A glycine lies exposed on a helix of dihydroneopterin aldolase from Eikenella, its lack of a side chain leaving the backbone open to approach. An antibody Fv was designed against the surface around it.

Target sequence: MDTVFLHGLKAQTLIGVFDWERRQPQTVLLDIDIRADLGAAEKSDNVADTISYAEAAELVTAALAGQQFFLLEALAGYVAQLLLKHFPSCESVRIKAVKPGILPGVASVGVVMERGRVEAT

Starting Fv: VH: EVQLVQSGAEVKKPGSSVKVSCKASGGKFSLQIISWVRQAPGQGLEWMGGIFPVIDDTNYAQKFQGRVTITADESTSTAYMELSSLRSEDTAVYYCARLFDLGAEKSIWGQGTLVTVSS VL: NFMLTQPHSVSESPGKTVTISCTRSSGRIVYVNVYWYQQRPGSAPTTVIYRNDKRPSGVPDRFSGSIDSSSNSASLTISGLKTEDEADYYCQSRDVDTGHIVFGGGTKLTVL

All structures and effects on binding described here came from computation rather than experiment. Antibody residues carry the prefix H: (heavy) or L: (light) and are numbered sequentially along each chain; target residues, such as that glycine, G66, have no prefix. Each variant was compared with the parent sequence, the best design up to that point.

## Variant 1: L:D97Y

With L:D97Y in CDR-L3, predicted binding was unchanged. The aspartate had made no steady contact, whereas tyrosine lay against F70. Elsewhere, the backbone hydrogen bond from H:I55 to K85 disappeared, perhaps offsetting the gain. The substitution was not kept.

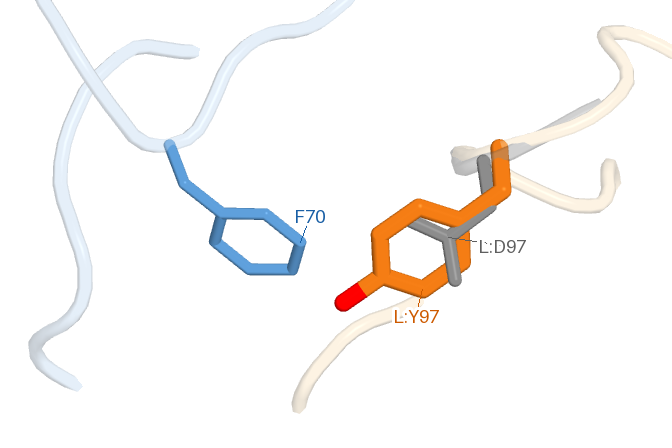
L:D97Y is shown near F70, with the old side chain gray, the new one orange and the target blue. Here and below, any dashes link polar atoms that lie close in one sampled model; the text goes by what most predictions agree on, which may be fewer bonds.

## Variant 2: L:V30T

The modelled interface improved with L:V30T in CDR-L1. Valine had rested against D19; threonine, similar in shape, kept that contact and added a hydrogen bond. Giving the carboxylate a polar partner probably explained the benefit. L:V96 also gained a backbone hydrogen bond to Q68, although H:F100, H:L102 and L:N33 lost contacts. This variant became the parent sequence.

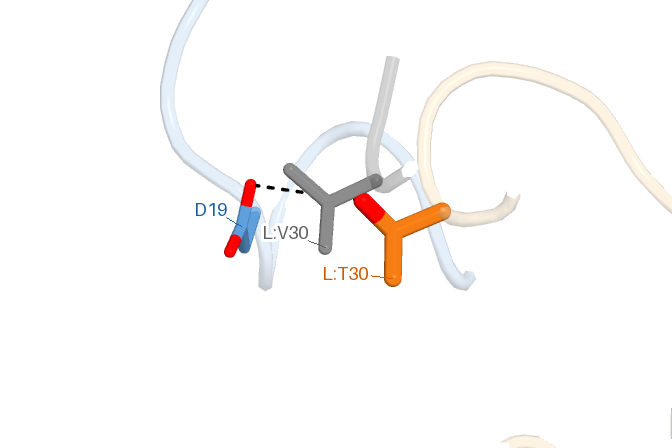
L:V30T is shown beside target D19.

## Variant 3: H:L102I

H:L102I in CDR-H3 was predicted to be tolerated. Isoleucine preserved leucine's contacts with T13 and A65, including the main-chain hydrogen bond to A65, and also reached Q12 and P25. The wider contact brought no advantage, so leucine stayed.

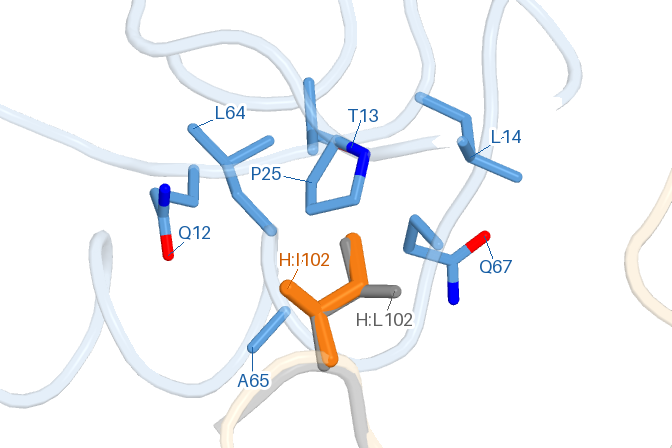
H:L102I is shown among target Q12, T13, L14, P25 and A65.

## Variant 4: L:R94T

Predicted binding was greatly reduced by L:R94T in CDR-L3. Arginine had hydrogen-bonded to the backbone of G66, which threonine was probably too short to reach. The variant could not be placed reliably on the target and was discarded.

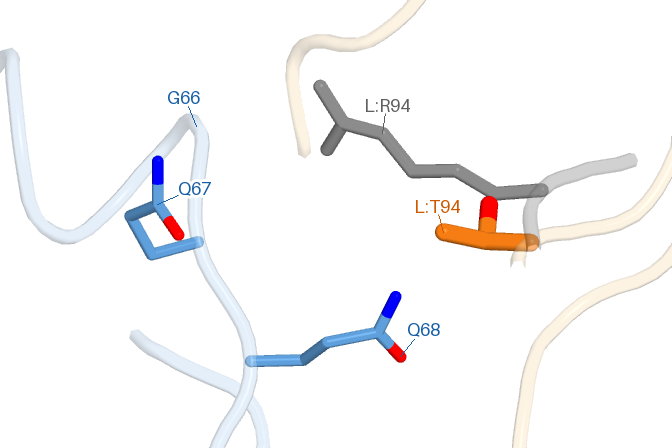
L:R94T is shown with target G66, Q67 and Q68.

## Variant 5: H:L31D

H:L31D in CDR-H1 was predicted to be severely damaging and was rejected. Leucine had covered E58, L59 and A62 on the helix. No dependable structure emerged, but aspartate would be expected to sacrifice nonpolar contact and repel E58.

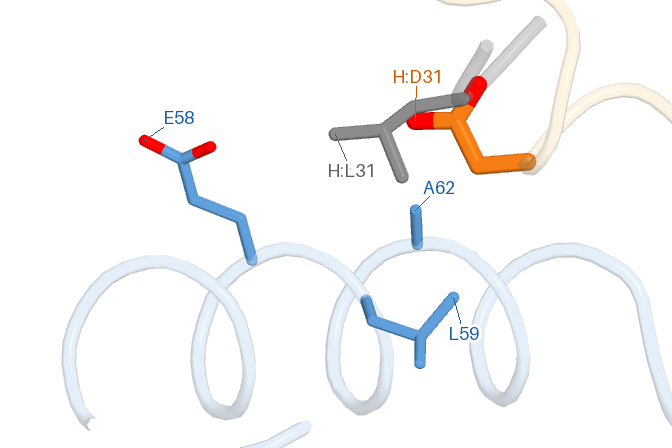
H:L31D is shown with target E58, L59 and A62.

## Variant 6: L:Y31H

L:Y31H in CDR-L1 matched the parent sequence in silico. Histidine still touched R22 but lacked tyrosine's contact with F70 and its backbone hydrogen bond to R22; the L:V96 bond to Q68 also went. Restored contacts at H:F100, H:L102 and L:N33 may have compensated. Tyrosine was retained.

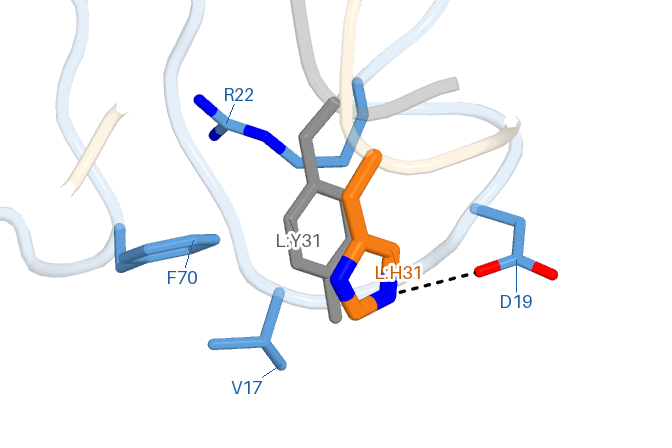
L:Y31H is shown among target V17, D19, R22 and F70.

## Variant 7: L:R94S

The L:R94S variant underperformed by a wide margin in silico and was dropped. Its binding geometry was uncertain. Like threonine, serine offered a hydroxyl on a short side chain, suggesting that the bond to G66 depended on arginine's reach or charge.

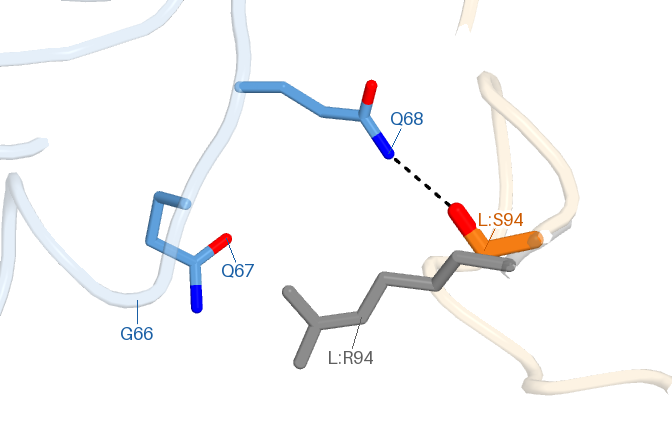
L:R94S is shown with target G66, Q67 and Q68.

## Variant 8: L:R28H

The modelled interface deteriorated sharply with L:R28H in CDR-L1. Arginine had formed a salt bridge with D19, which the shorter, mostly neutral histidine was unlikely to sustain. No trustworthy complex was obtained, and arginine stayed.

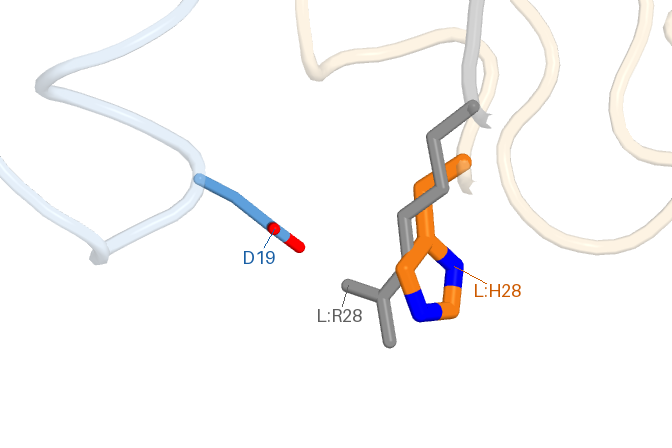
L:R28H is shown beside target D19.

## Variant 9: L:R28Y

L:R28Y was predicted to be highly damaging and was set aside. The Fv's placement was again unresolved. Tyrosine is large but uncharged, so both replacements pointed to a need for positive charge opposite D19.

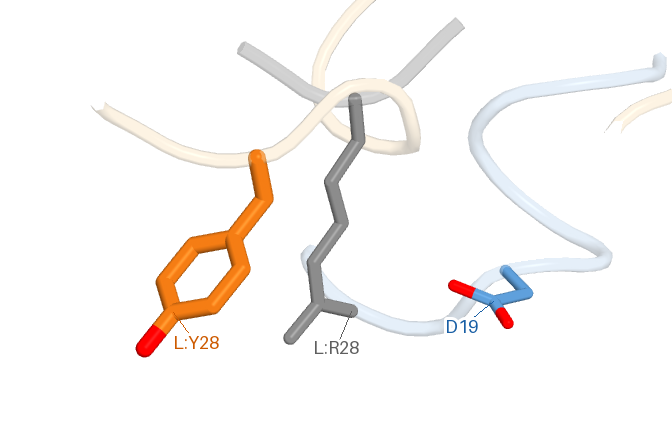
L:R28Y is shown beside target D19.

## Variant 10: H:G103L

With H:G103L in CDR-H3, predicted binding was greatly improved. Glycine had made no lasting contact, while leucine settled against Q12, P25 and A65, apparently filling unused space with nonpolar surface. H:L102 regained L14 and L:N33 its hydrogen bond to the R22 backbone, while L:V96 lost its bond to Q68. The substitution joined L:V30T in the parent sequence.

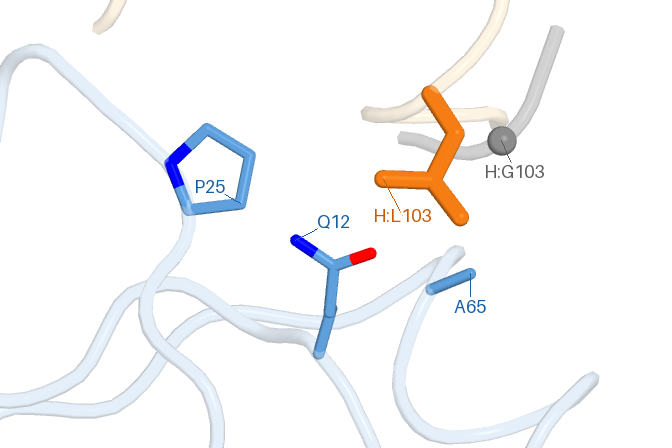
H:G103L is shown with target Q12, P25 and A65.

## Variant 11: H:F52E

H:F52E in CDR-H2 caused the modelled interface to deteriorate severely and was rejected. Phenylalanine had lain against A63. The variant's contacts could not be established, but burying a carboxylate against this nonpolar patch would probably be costly.

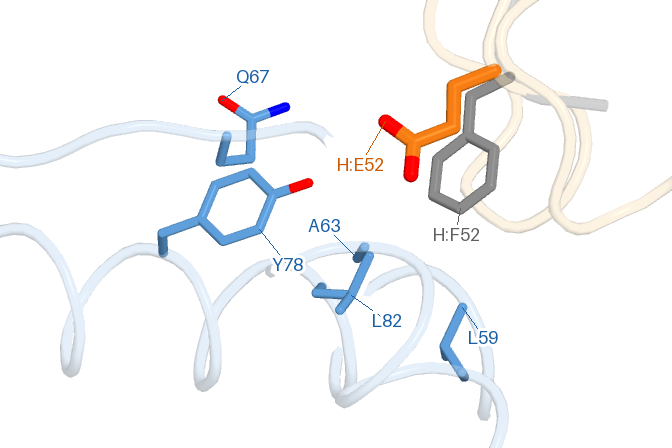
H:F52E, laid onto the earlier design's pose, is shown with target L59, A63, Q67, Y78 and L82.

## Variant 12: H:L31P

Predicted binding was strongly reduced by H:L31P, and leucine was kept. No reliable arrangement was found. As with aspartate, the likely cause was loss of leucine's fit against E58, L59 and A62; proline may also have distorted the loop.

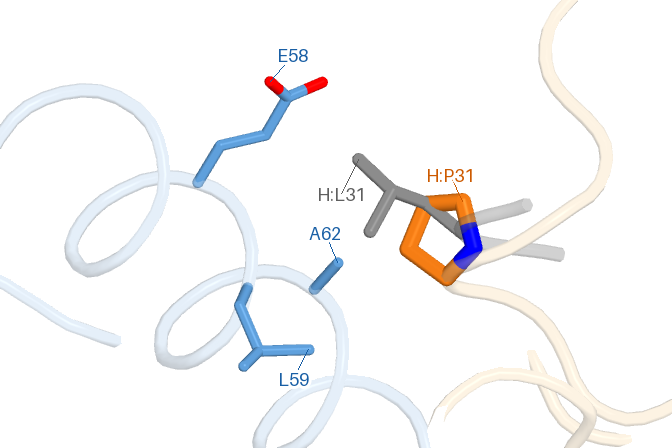
H:L31P is shown with target E58, L59 and A62.

## Variant 13: L:D97Y

L:D97Y, repeated in the updated parent sequence, was predicted to be tolerated. Tyrosine again reached F70 where aspartate had no stable partner. H:F100 picked up G66 and Q67, while H:L103 lost P25. With no net benefit, the substitution was left out.

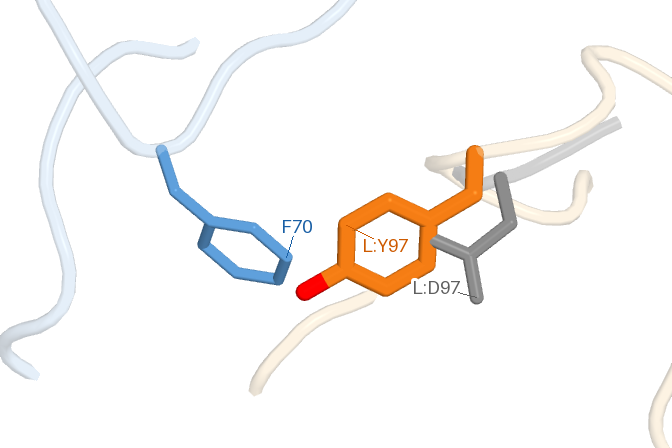
L:D97Y is shown beside target F70.

## Variant 14: H:D57W

H:D57W in CDR-H2 heavily underperformed in silico and was discarded. Aspartate had no persistent contact, whereas tryptophan met Y78, Q81 and L82. Elsewhere, H:F100 gained G66, L:V32 gained Q68 and H:L103 lost P25. These contacts did not explain the decline.

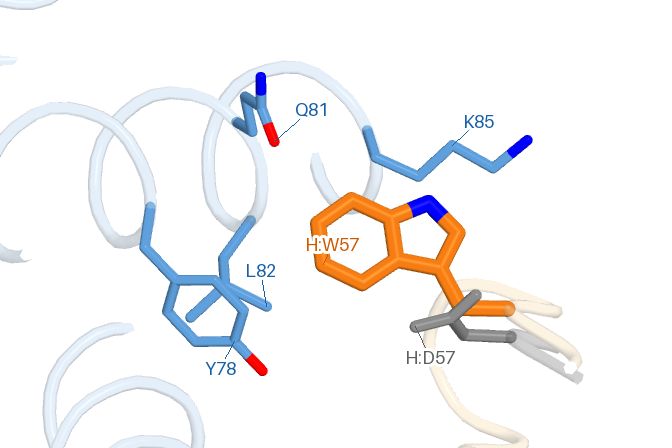
H:D57W is shown with target Y78, Q81, L82 and K85.

## Variant 15: H:K28Y

H:K28Y in CDR-H1 was predicted to be very damaging. Lysine had lain along E58 and formed a salt bridge with it; tyrosine found no steady partner, and H:L103 also lost P25. The missing charge pair was the likeliest cause, and lysine remained.

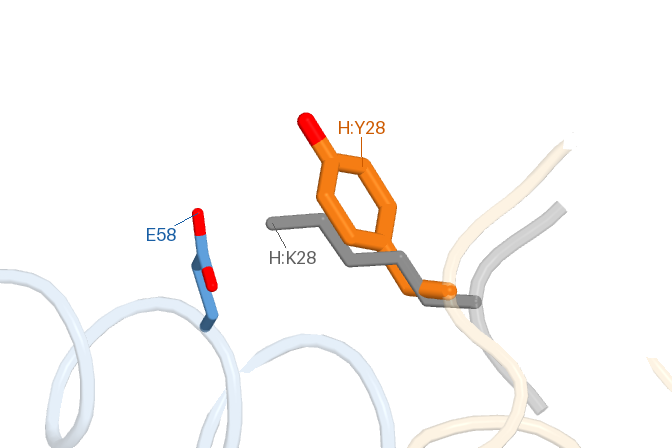
H:K28Y is shown beside target E58.

## Variant 16: L:N52W

L:N52W in CDR-L2 left predicted binding unchanged. Asparagine had only grazed R23, whereas tryptophan lay against R22 and R23. L:D53 gained a salt bridge to R23 and H:F100 touched G66, but H:L103 lost P25 and L:N33 lost its bond to R22. Gains and losses seemed to cancel, and the parent sequence stood.

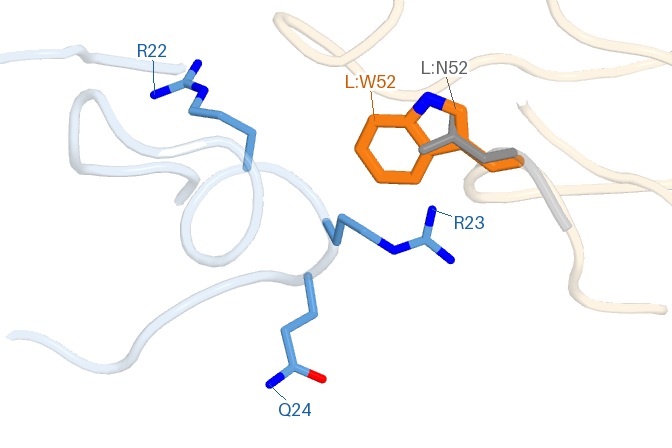
L:N52W is shown with target R22, R23 and Q24.

## Variant 17: L:N33L

L:N33L in CDR-L1 was predicted to be advantageous and was adopted. Asparagine's hydrogen bond to the R22 backbone gave way to leucine packing against L14 and R23, suggesting that nonpolar contact was worth more here. In CDR-H3, H:F100 gained G66, and H:L102 left L14 and took over P25 from H:L103.

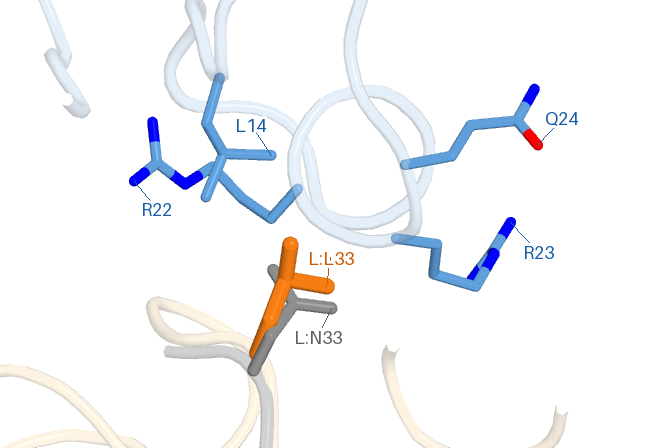
L:N33L is shown among target L14, R22, R23 and Q24.

## The resulting design

The best design combined L:V30T, H:G103L and L:N33L. It far outperformed the starting Fv in silico, and its interface was predicted with confidence.

Final Fv: VH: EVQLVQSGAEVKKPGSSVKVSCKASGGKFSLQIISWVRQAPGQGLEWMGGIFPVIDDTNYAQKFQGRVTITADESTSTAYMELSSLRSEDTAVYYCARLFDLLAEKSIWGQGTLVTVSS VL: NFMLTQPHSVSESPGKTVTISCTRSSGRITYVLVYWYQQRPGSAPTTVIYRNDKRPSGVPDRFSGSIDSSSNSASLTISGLKTEDEADYYCQSRDVDTGHIVFGGGTKLTVL

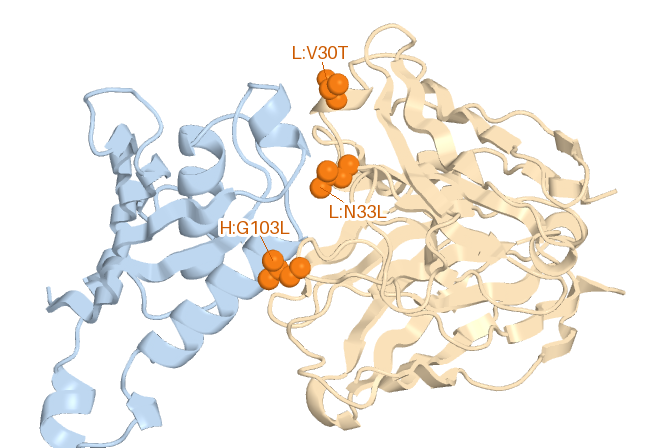
The final complex is shown with the target pale blue, the Fv pale orange and the side chains that differ from the start as orange spheres.

## What the target asked of a binder

The predictions favored nonpolar side chains along the helix leading to G66, notably leucine at H:31 and phenylalanine at H:52. H:I33, H:V54, H:I55 and H:F100 extended this surface but were not varied. Leucine or isoleucine served at H:102, while leucine was preferred to glycine at H:103 and to asparagine at L:33.

Among polar contacts, the models favored long, positively charged side chains: H:K28 opposite E58, L:R28 opposite D19 and L:R94 at the G66 backbone. Threonine at L:30 supplied D19 with a further hydrogen bond.

The predictions argued against short or aromatic replacements for those basic residues, acidic side chains at H:31 or H:52, proline at H:31 and tryptophan at H:57. Aromatic rings at L:52 and L:97 added contact without improving predicted binding, so a larger footprint alone was not enough.